User: How does a nanobody grip a site where aromatic rings and cysteines lie among charged side chains? The target is a WYL domain-containing protein from Malonomonas rubra, possibly just one domain of it.

Target: MNFTELISQAGRQRRTVRLTFRGKVDEQQVESAELEPYNTREFGGKVSLFCLDVERCVCLNVDLASIIDAEITNHSFKPRFPVAF

Starting nanobody: QVQLQESGGGLVQPGGSLRLSCAASGLTSDFYMMSWYRQAPGKERELVATTFSADDKTQYADSVKGRFTISRDNAKNTVSLQMNSLKPEDTAVYYCNLVAYYEGGFEEYWGQGTQVTVSS

Predicted starting complex, target first:
Amino acid sequence: MNFTELISQAGRQRRTVRLTFRGKVDEQQVESAELEPYNTREFGGKVSLFCLDVERCVCLNVDLASIIDAEITNHSFKPRFPVAF
Amino acid sequence: QVQLQESGGGLVQPGGSLRLSCAASGLTSDFYMMSWYRQAPGKERELVATTFSADDKTQYADSVKGRFTISRDNAKNTVSLQMNSLKPEDTAVYYCNLVAYYEGGFEEYWGQGTQVTVSS
Repeated sequence: MNFTELISQAGRQRRTVRLTFRGKVDEQQVESAELEPYNTREFGGKVSLFCLDVERCVCLNVDLASIIDAEITNHSFKPRFPVAF
Repeated sequence: QVQLQESGGGLVQPGGSLRLSCAASGLTSDFYMMSWYRQAPGKERELVATTFSADDKTQYADSVKGRFTISRDNAKNTVSLQMNSLKPEDTAVYYCNLVAYYEGGFEEYWGQGTQVTVSS
């Protein structure tokens, strides 16, 4: 599964993504969140997903390499930031 | 580059009111999220209220709903927190937080904090 393509499609369709990923502080800790995806950017050889965690109301930069699973949800969102996939 | 300046903290009796303000300088993005967080002694920092530049929707912690109101002045890049019906458990350092959207992603900024003390 190419998570980049799935996440990009979700962003263009204005649908949230349920993302499972390794934590930044403790990489053995797995996190799950429903996110509004906005874009991806390459930064120093690393690709980050810029998104909003809808439940906690925080903006996140998620390293694509940390993603374990991604699923497009049935939920739509009205963008708070430009969507640029 | 972006700097946040809080004001309005102080000592107030239970049932009283305070209004906090946070002014953002150096902000060049039209797309941002501004929030108030608070941290009581011995506790983790918690989200209190959030507003976005792109819409009028707001979000509040359950513990402050109906008592606190976040508002934003787009012309001055200022956010305020009107705190009514204050309780001793609202005692904390209140921090302004701004997350701005740029071509290179999100950038997060924090203010220095302002003390709110609710005590008889």

Reply: It has to cover greasy surface without stranding polar groups away from water. The target's strands present Phe50, Cys57 and Cys59, with Asn39 and Arg41 nearby, and a loop supplies Arg80, Phe81 and Pro82. The binder meets them with all three CDR loops, numbered here sequentially along the chain. All structures and binding outcomes are a model's calculations, not measurements.

User: What happens to the binder with p.Met33Phe and p.Val99Ser?

Reply: The mutant is predicted to bind far more weakly. Met33 in CDR1 and Val99 in CDR3 both rest against the target's Cys59. One swap adds bulk and the other adds polarity, and no reliable pose emerges to tell their effects apart.

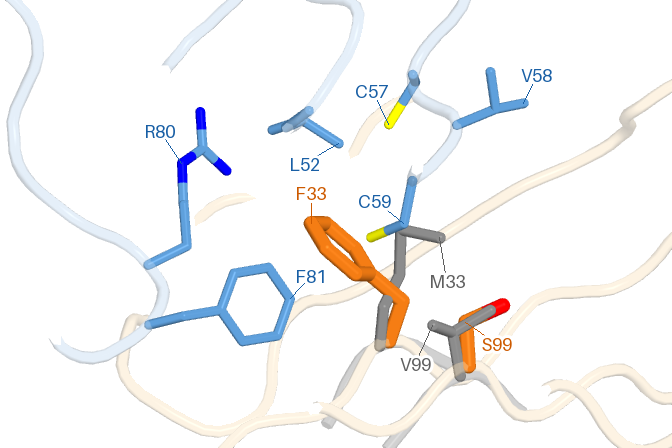
The swaps p.Met33Phe and p.Val99Ser, overlaid on the earlier pose near Cys59, with old side chains gray, new ones orange and target residues blue. In every panel, a dashed line is a polar contact in that particular model; the text follows the consensus of the predictions, so the two can differ.

User: And p.Met33Phe alone?

Reply: Computed binding again drops steeply, without a trustworthy pose, so this swap is enough to do the harm. A rigid ring probably cannot fit where flexible methionine lies against Cys59. The starting design remains the incumbent, the best so far.

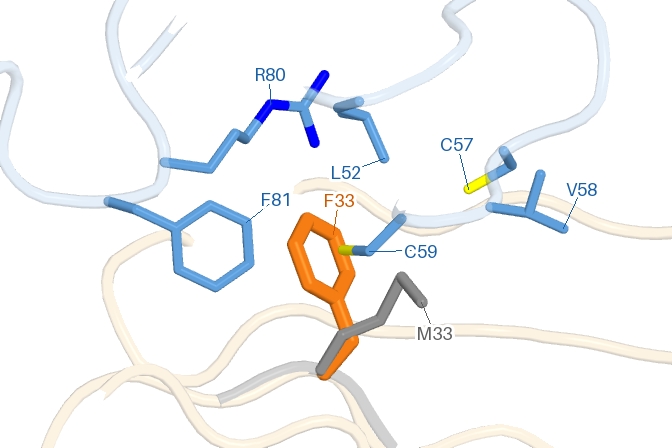
The swap p.Met33Phe, overlaid on the earlier pose near the target's Cys57, Cys59 and Phe81.

User: What about p.Thr50Arg with p.Asp55Thr, in CDR2?

Reply: The pair is predicted to be severely damaging. The binder's Thr50 sits against the target's Cys57, while Asp55 only grazes Arg80. A long, charged arginine may crowd the cysteine, but the pose is uncertain and either swap could contribute.

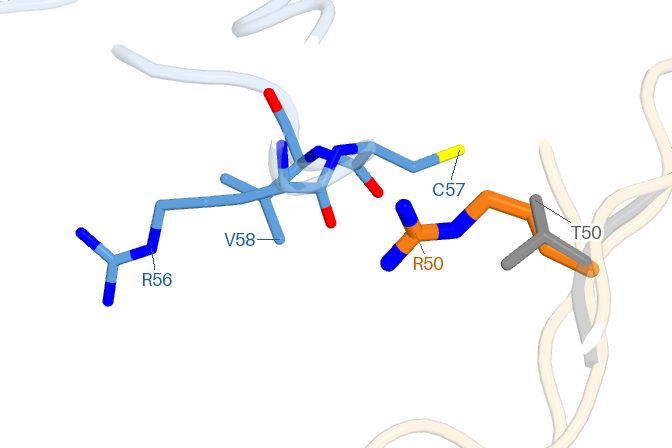
The swap p.Thr50Arg, overlaid on the earlier pose beside the target's Arg56, Cys57 and Val58.

User: How does p.Gly105Val fare?

Reply: It is predicted to bind more tightly and becomes the incumbent. Like the glycine, this CDR3 valine only brushes the target's Phe50, so direct contact explains little. The binder's Tyr101 gains a hydrogen bond to the Pro82 backbone, suggesting that valine may steady the loop.

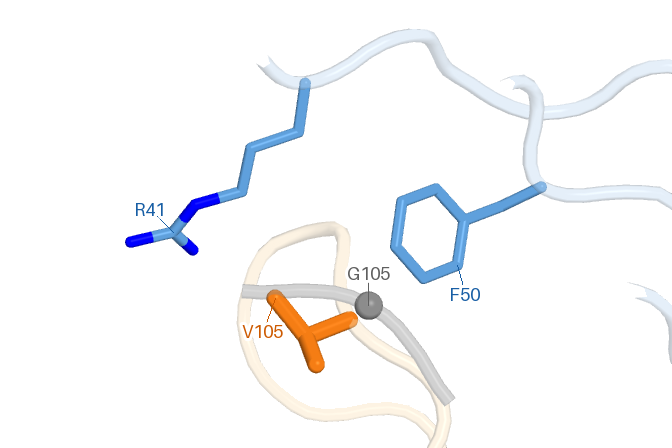
The swap p.Gly105Val, with the target's Arg41 and Phe50.

User: What does p.Phe106Glu do next door?

Reply: By the model, this mutant is far less likely to bind. The binder's Phe106 nestles among the target's Phe50, Cys51, Cys59 and Phe81. Glutamate yields no dependable pose, plausibly because it removes the ring and puts a charge in nonpolar surroundings.

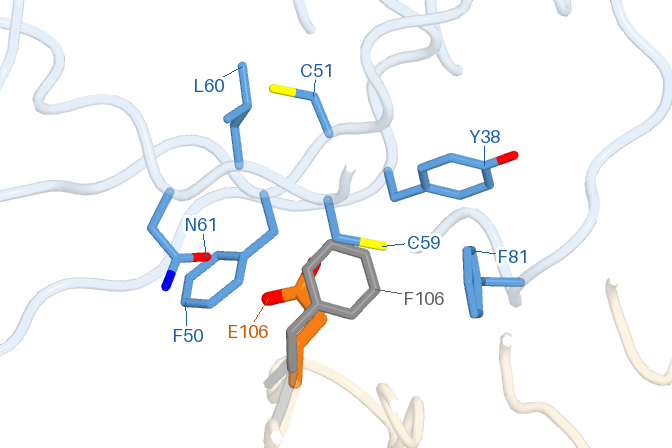
The swap p.Phe106Glu, overlaid on the earlier pose among the target's Phe50, Cys51, Cys59 and Phe81.

User: And p.Phe31Met, in CDR1?

Reply: Computed binding goes down. Methionine still reaches the target's Phe81 and Pro82, but the binder's Ala54 loses Arg80, and Tyr101 loses both Phe81 and its hydrogen bond to Pro82. A flat ring may brace this region better than a flexible chain.

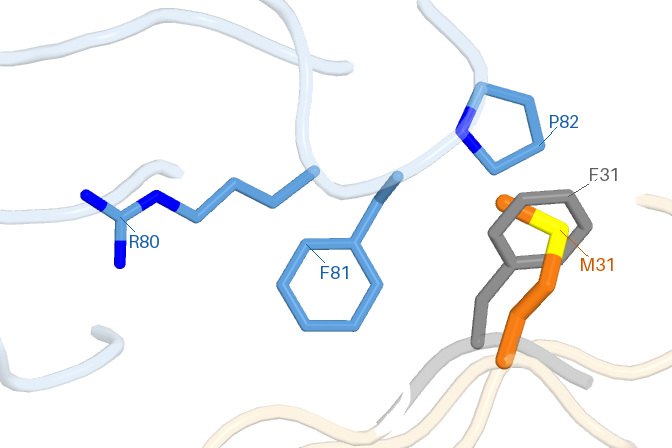
The swap p.Phe31Met, beside the target's Arg80, Phe81 and Pro82.

User: What comes of p.Thr50Met with p.Gln59Tyr?

Reply: The mutant is predicted to bind much more weakly. Both original residues touch the target's Cys57, and Gln59 also hydrogen-bonds to the Glu55 backbone. No convincing pose remains. Both mutants that enlarge binder position 50 fare poorly, hinting at limited room, though neither isolates that swap.

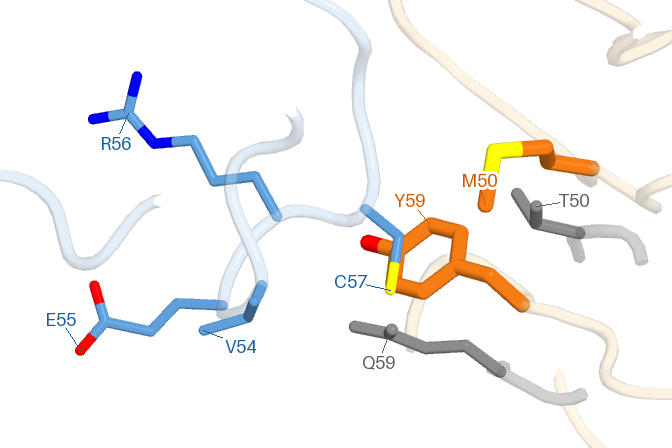
The swaps p.Gln59Tyr and p.Thr50Met, near the target's Glu55, Arg56 and Cys57.

User: How about p.Val99Leu with p.Glu103Gln?

Reply: Together they are predicted to be damaging. Leu99 keeps the target's Cys59 and adds Phe50, while Gln103 gives up glutamate's faint contact with Arg41. Elsewhere, the binder's Met33 loses Cys57, Phe106 loses Cys51, and Tyr101 loses its bond to Pro82. Leucine may displace its neighbors, or the lost negative charge may matter.

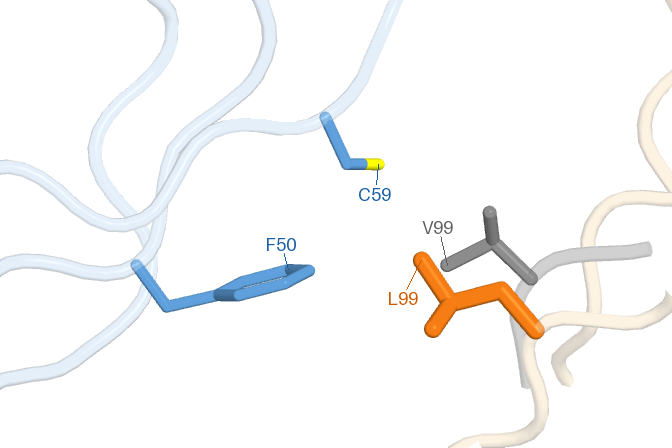
The swap p.Val99Leu, with the target's Phe50 and Cys59.

User: What is the result of p.Phe106Trp?

Reply: It is predicted to bind more weakly than the incumbent. Tryptophan retains the target's Phe50 and Cys59 but trades Cys51 and Phe81 for Leu60 and Asn61. The larger ring apparently sits differently in a space that suits phenylalanine.

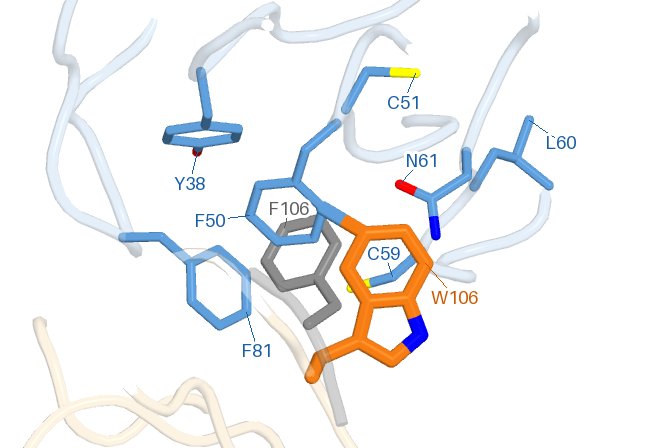
The swap p.Phe106Trp, among the target's Phe50, Cys51, Cys59, Leu60, Asn61 and Phe81.

User: And p.Met33Arg with p.Asp55Leu?

Reply: Computed binding falls sharply, and the model settles on no clear pose. In the incumbent, Met33 touches the target's Cys57 and Cys59, and Asp55 lies against Arg80. Burying a charge by the cysteines would probably be costly, although leucine's share is unknown.

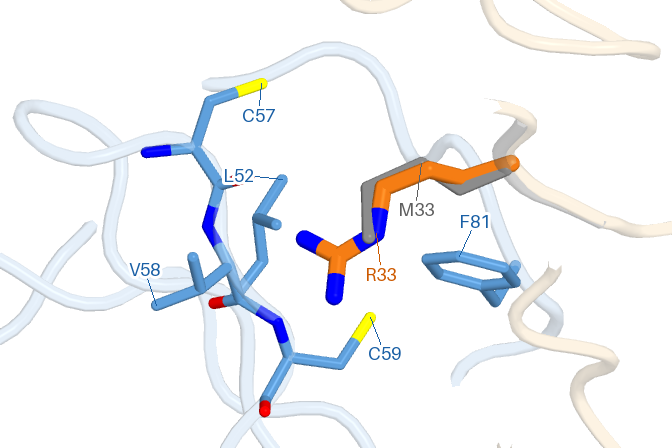
The swap p.Met33Arg, overlaid on the earlier pose near the target's Cys57, Cys59 and Phe81.

User: What does the model make of p.Tyr101Trp?

Reply: The swap is predicted to be advantageous, and it joins Val105 in the incumbent. Tryptophan keeps the target's Phe81 and Pro82 and extends to Tyr38 and Asn39. Bridging loop and strand with a broader ring seems to outweigh losing the hydrogen bond to Pro82 and Met33's contact with Cys57.

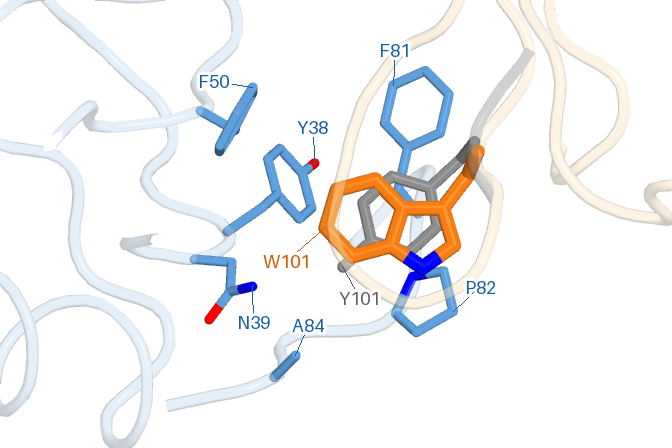
The swap p.Tyr101Trp, with the target's Tyr38, Asn39, Phe81 and Pro82.

User: What about p.Asp55Tyr with p.Gln59Trp?

Reply: Computed binding goes up, and both swaps are carried forward. Tyr55 replaces a salt bridge to the target's Arg80 with packing against Lys78 and Arg80; aromatic faces often suit such long, positive side chains. Trp59 keeps the contact with Cys57, which the framework's Leu47 now also reaches, while Ala54 slips from Arg80. Neither swap can be credited alone.

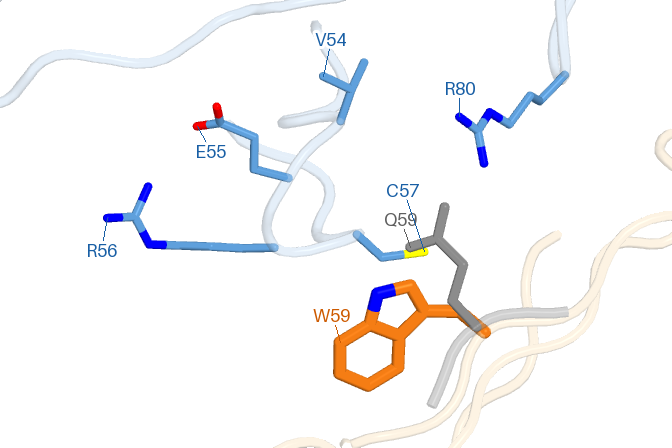
The swap p.Gln59Trp, near the target's Glu55, Arg56, Cys57 and Arg80.

User: How does p.Tyr32Asn compare?

Reply: The mutant is much less likely to bind, by the model. Either residue at this CDR1 position merely skims the target's Phe81, so the effect looks indirect. The binder's Trp101 loses Tyr38, Phe106 loses Cys51, and although Ala54 regains Arg80, Lys57 also approaches that like charge. Tyrosine may support the binding loops.

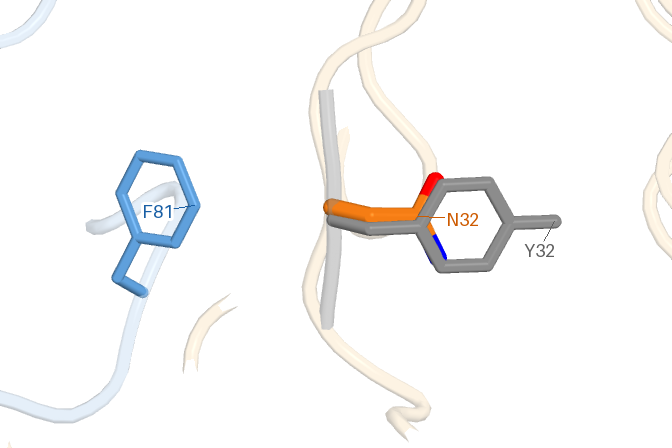
The swap p.Tyr32Asn, beside the target's Phe81.

User: And p.Ala54Ser?

Reply: It is predicted to be tolerated, with essentially no change, so the incumbent keeps alanine. Both small side chains make only glancing contact with the target's Pro79 and Arg80, and the hydroxyl finds no evident partner.

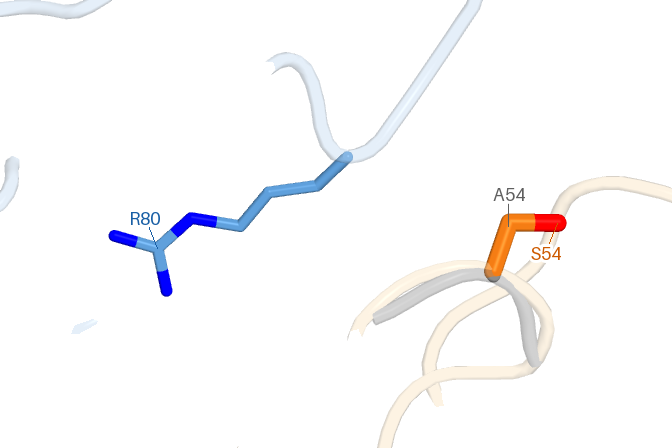
The swap p.Ala54Ser, beside the target's Arg80.

User: What follows from p.Phe31Ala with p.Tyr55Pro?

Reply: This mutant is predicted to bind far more weakly. Ala31 keeps the target's Phe81 but loses Pro82, and Pro55 keeps Lys78 but loses Arg80. Both swaps strip a ring from this target loop, and proline may also distort CDR2; their shares cannot be separated.

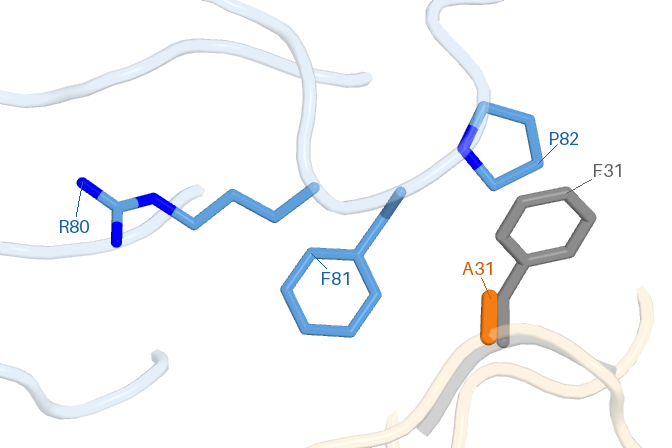
The swap p.Phe31Ala, with the target's Arg80, Phe81 and Pro82.

User: What about p.Gly104Lys with p.Phe106Val?

Reply: Computed binding goes down heavily. Gly104's backbone hydrogen bond to the target's Asn39 disappears, and lysine just grazes Arg41. Val106 retains only Phe50, probably being too small to fill the space. The binder's Phe52 loses Phe81, Val105 loses Phe50, and Trp101 shifts from Tyr38 to Phe50. Either swap could drive this rearrangement.

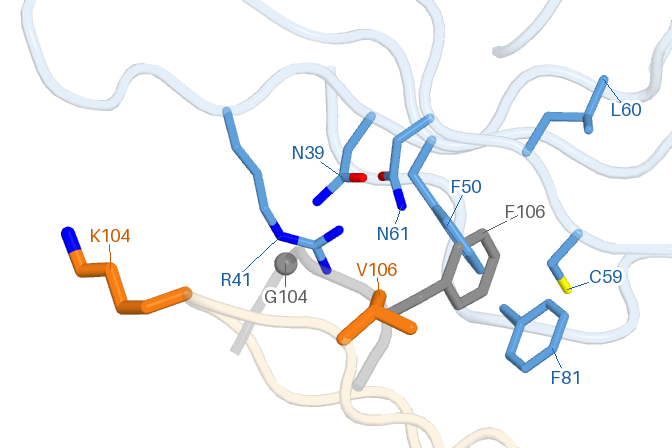
The swaps p.Phe106Val and p.Gly104Lys, near the target's Asn39, Arg41, Phe50, Cys59 and Phe81.

User: And p.Ala54Pro with p.Val105Asp?

Reply: The combination is predicted to be very damaging. In the incumbent, Val105 lies against the target's Arg41 and Phe50; aspartate leaves both and only brushes Phe43. Pro54 makes no lasting contact. Tyr55 picks up Pro79, but Phe52 loses Phe81 and Phe106 loses Cys51. Lost nonpolar packing and a strained CDR2 are both plausible causes.

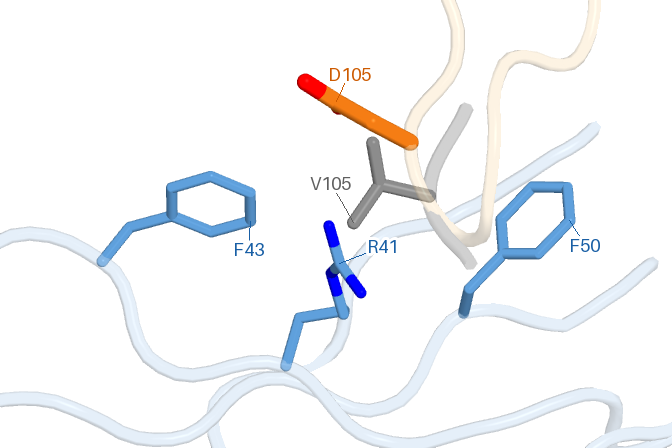
The swap p.Val105Asp, with the target's Arg41, Phe43 and Phe50.

User: How does p.Phe31Tyr do?

Reply: Computed binding stays about level, and the incumbent stands. Tyrosine meets the target's Phe81 and Pro82 as phenylalanine does. Given the methionine result, the ring seems to be what counts here.

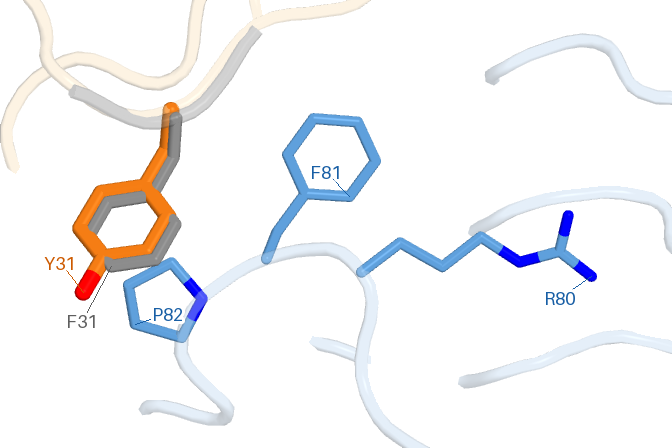
The swap p.Phe31Tyr, beside the target's Arg80, Phe81 and Pro82.

User: And p.Val105Leu?

Reply: By the model, it is less likely to bind. Leucine keeps the target's Arg41 and Phe50 and adds Phe43, so the contacts do not explain the decline. Valine's branching close to the backbone may shape CDR3 better.

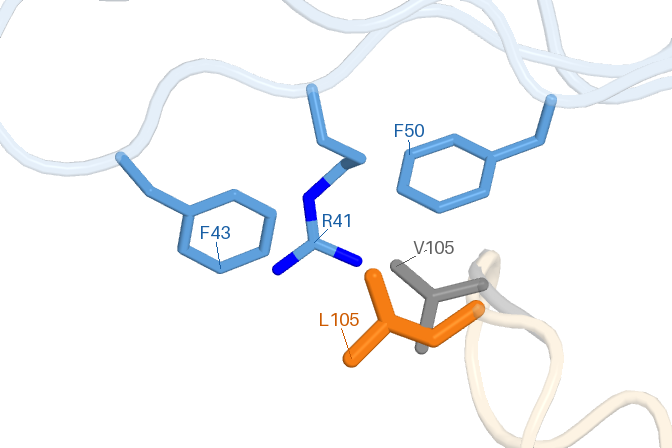
The swap p.Val105Leu, with the target's Arg41, Phe43 and Phe50.

User: Which design comes out best overall?

Reply: The one carrying p.Asp55Tyr, p.Gln59Trp, p.Tyr101Trp and p.Gly105Val. It is predicted to bind far more tightly than the start, with a confidently modelled interface.

Best design: QVQLQESGGGLVQPGGSLRLSCAASGLTSDFYMMSWYRQAPGKERELVATTFSAYDKTWYADSVKGRFTISRDNAKNTVSLQMNSLKPEDTAVYYCNLVAWYEGVFEEYWGQGTQVTVSS

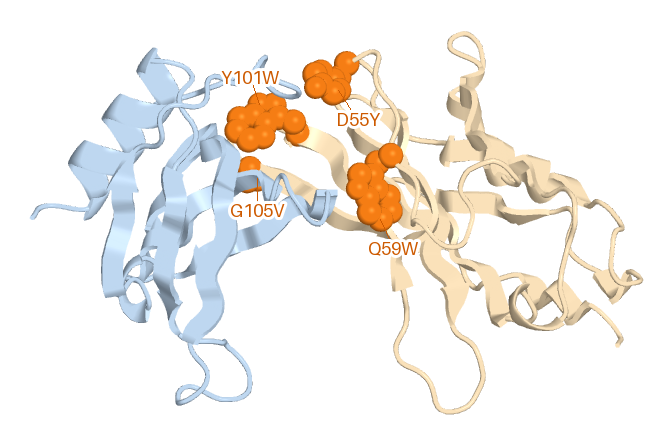
The whole final complex, with the target pale blue, the binder pale orange and side chains that differ from the start as orange spheres.

User: So what does this target want from a binder?

Reply: The predictions favor closely fitted nonpolar side chains over its strands. Binder position 106 prefers phenylalanine, among the target's Phe50, Cys51, Cys59 and Phe81. Flexible Met33 and compact Val99 cover Cys59, while Leu47, Thr50 and Phe52 gather around Cys57, with Phe52 also reaching Arg80 and Phe81.

Around that core they favor rings: phenylalanine or tyrosine at binder position 31 against Phe81 and Pro82, tryptophan at 101 spanning from there to Tyr38 and Asn39, and Tyr55 with Trp59 as a pair, meeting Lys78, Arg80 and Cys57. Tyr32 and Val105 seem to help shape the loops, Gly104 offers its backbone to Asn39, and position 54 accepts alanine or serine.

They disfavor a charge or a larger ring at 106, phenylalanine at 33, methionine at 31, asparagine at 32 and leucine at 105. Enlarging 50, adding charge at 33, 104 or 105, and putting proline in CDR2 also look risky, though that evidence comes only from paired swaps.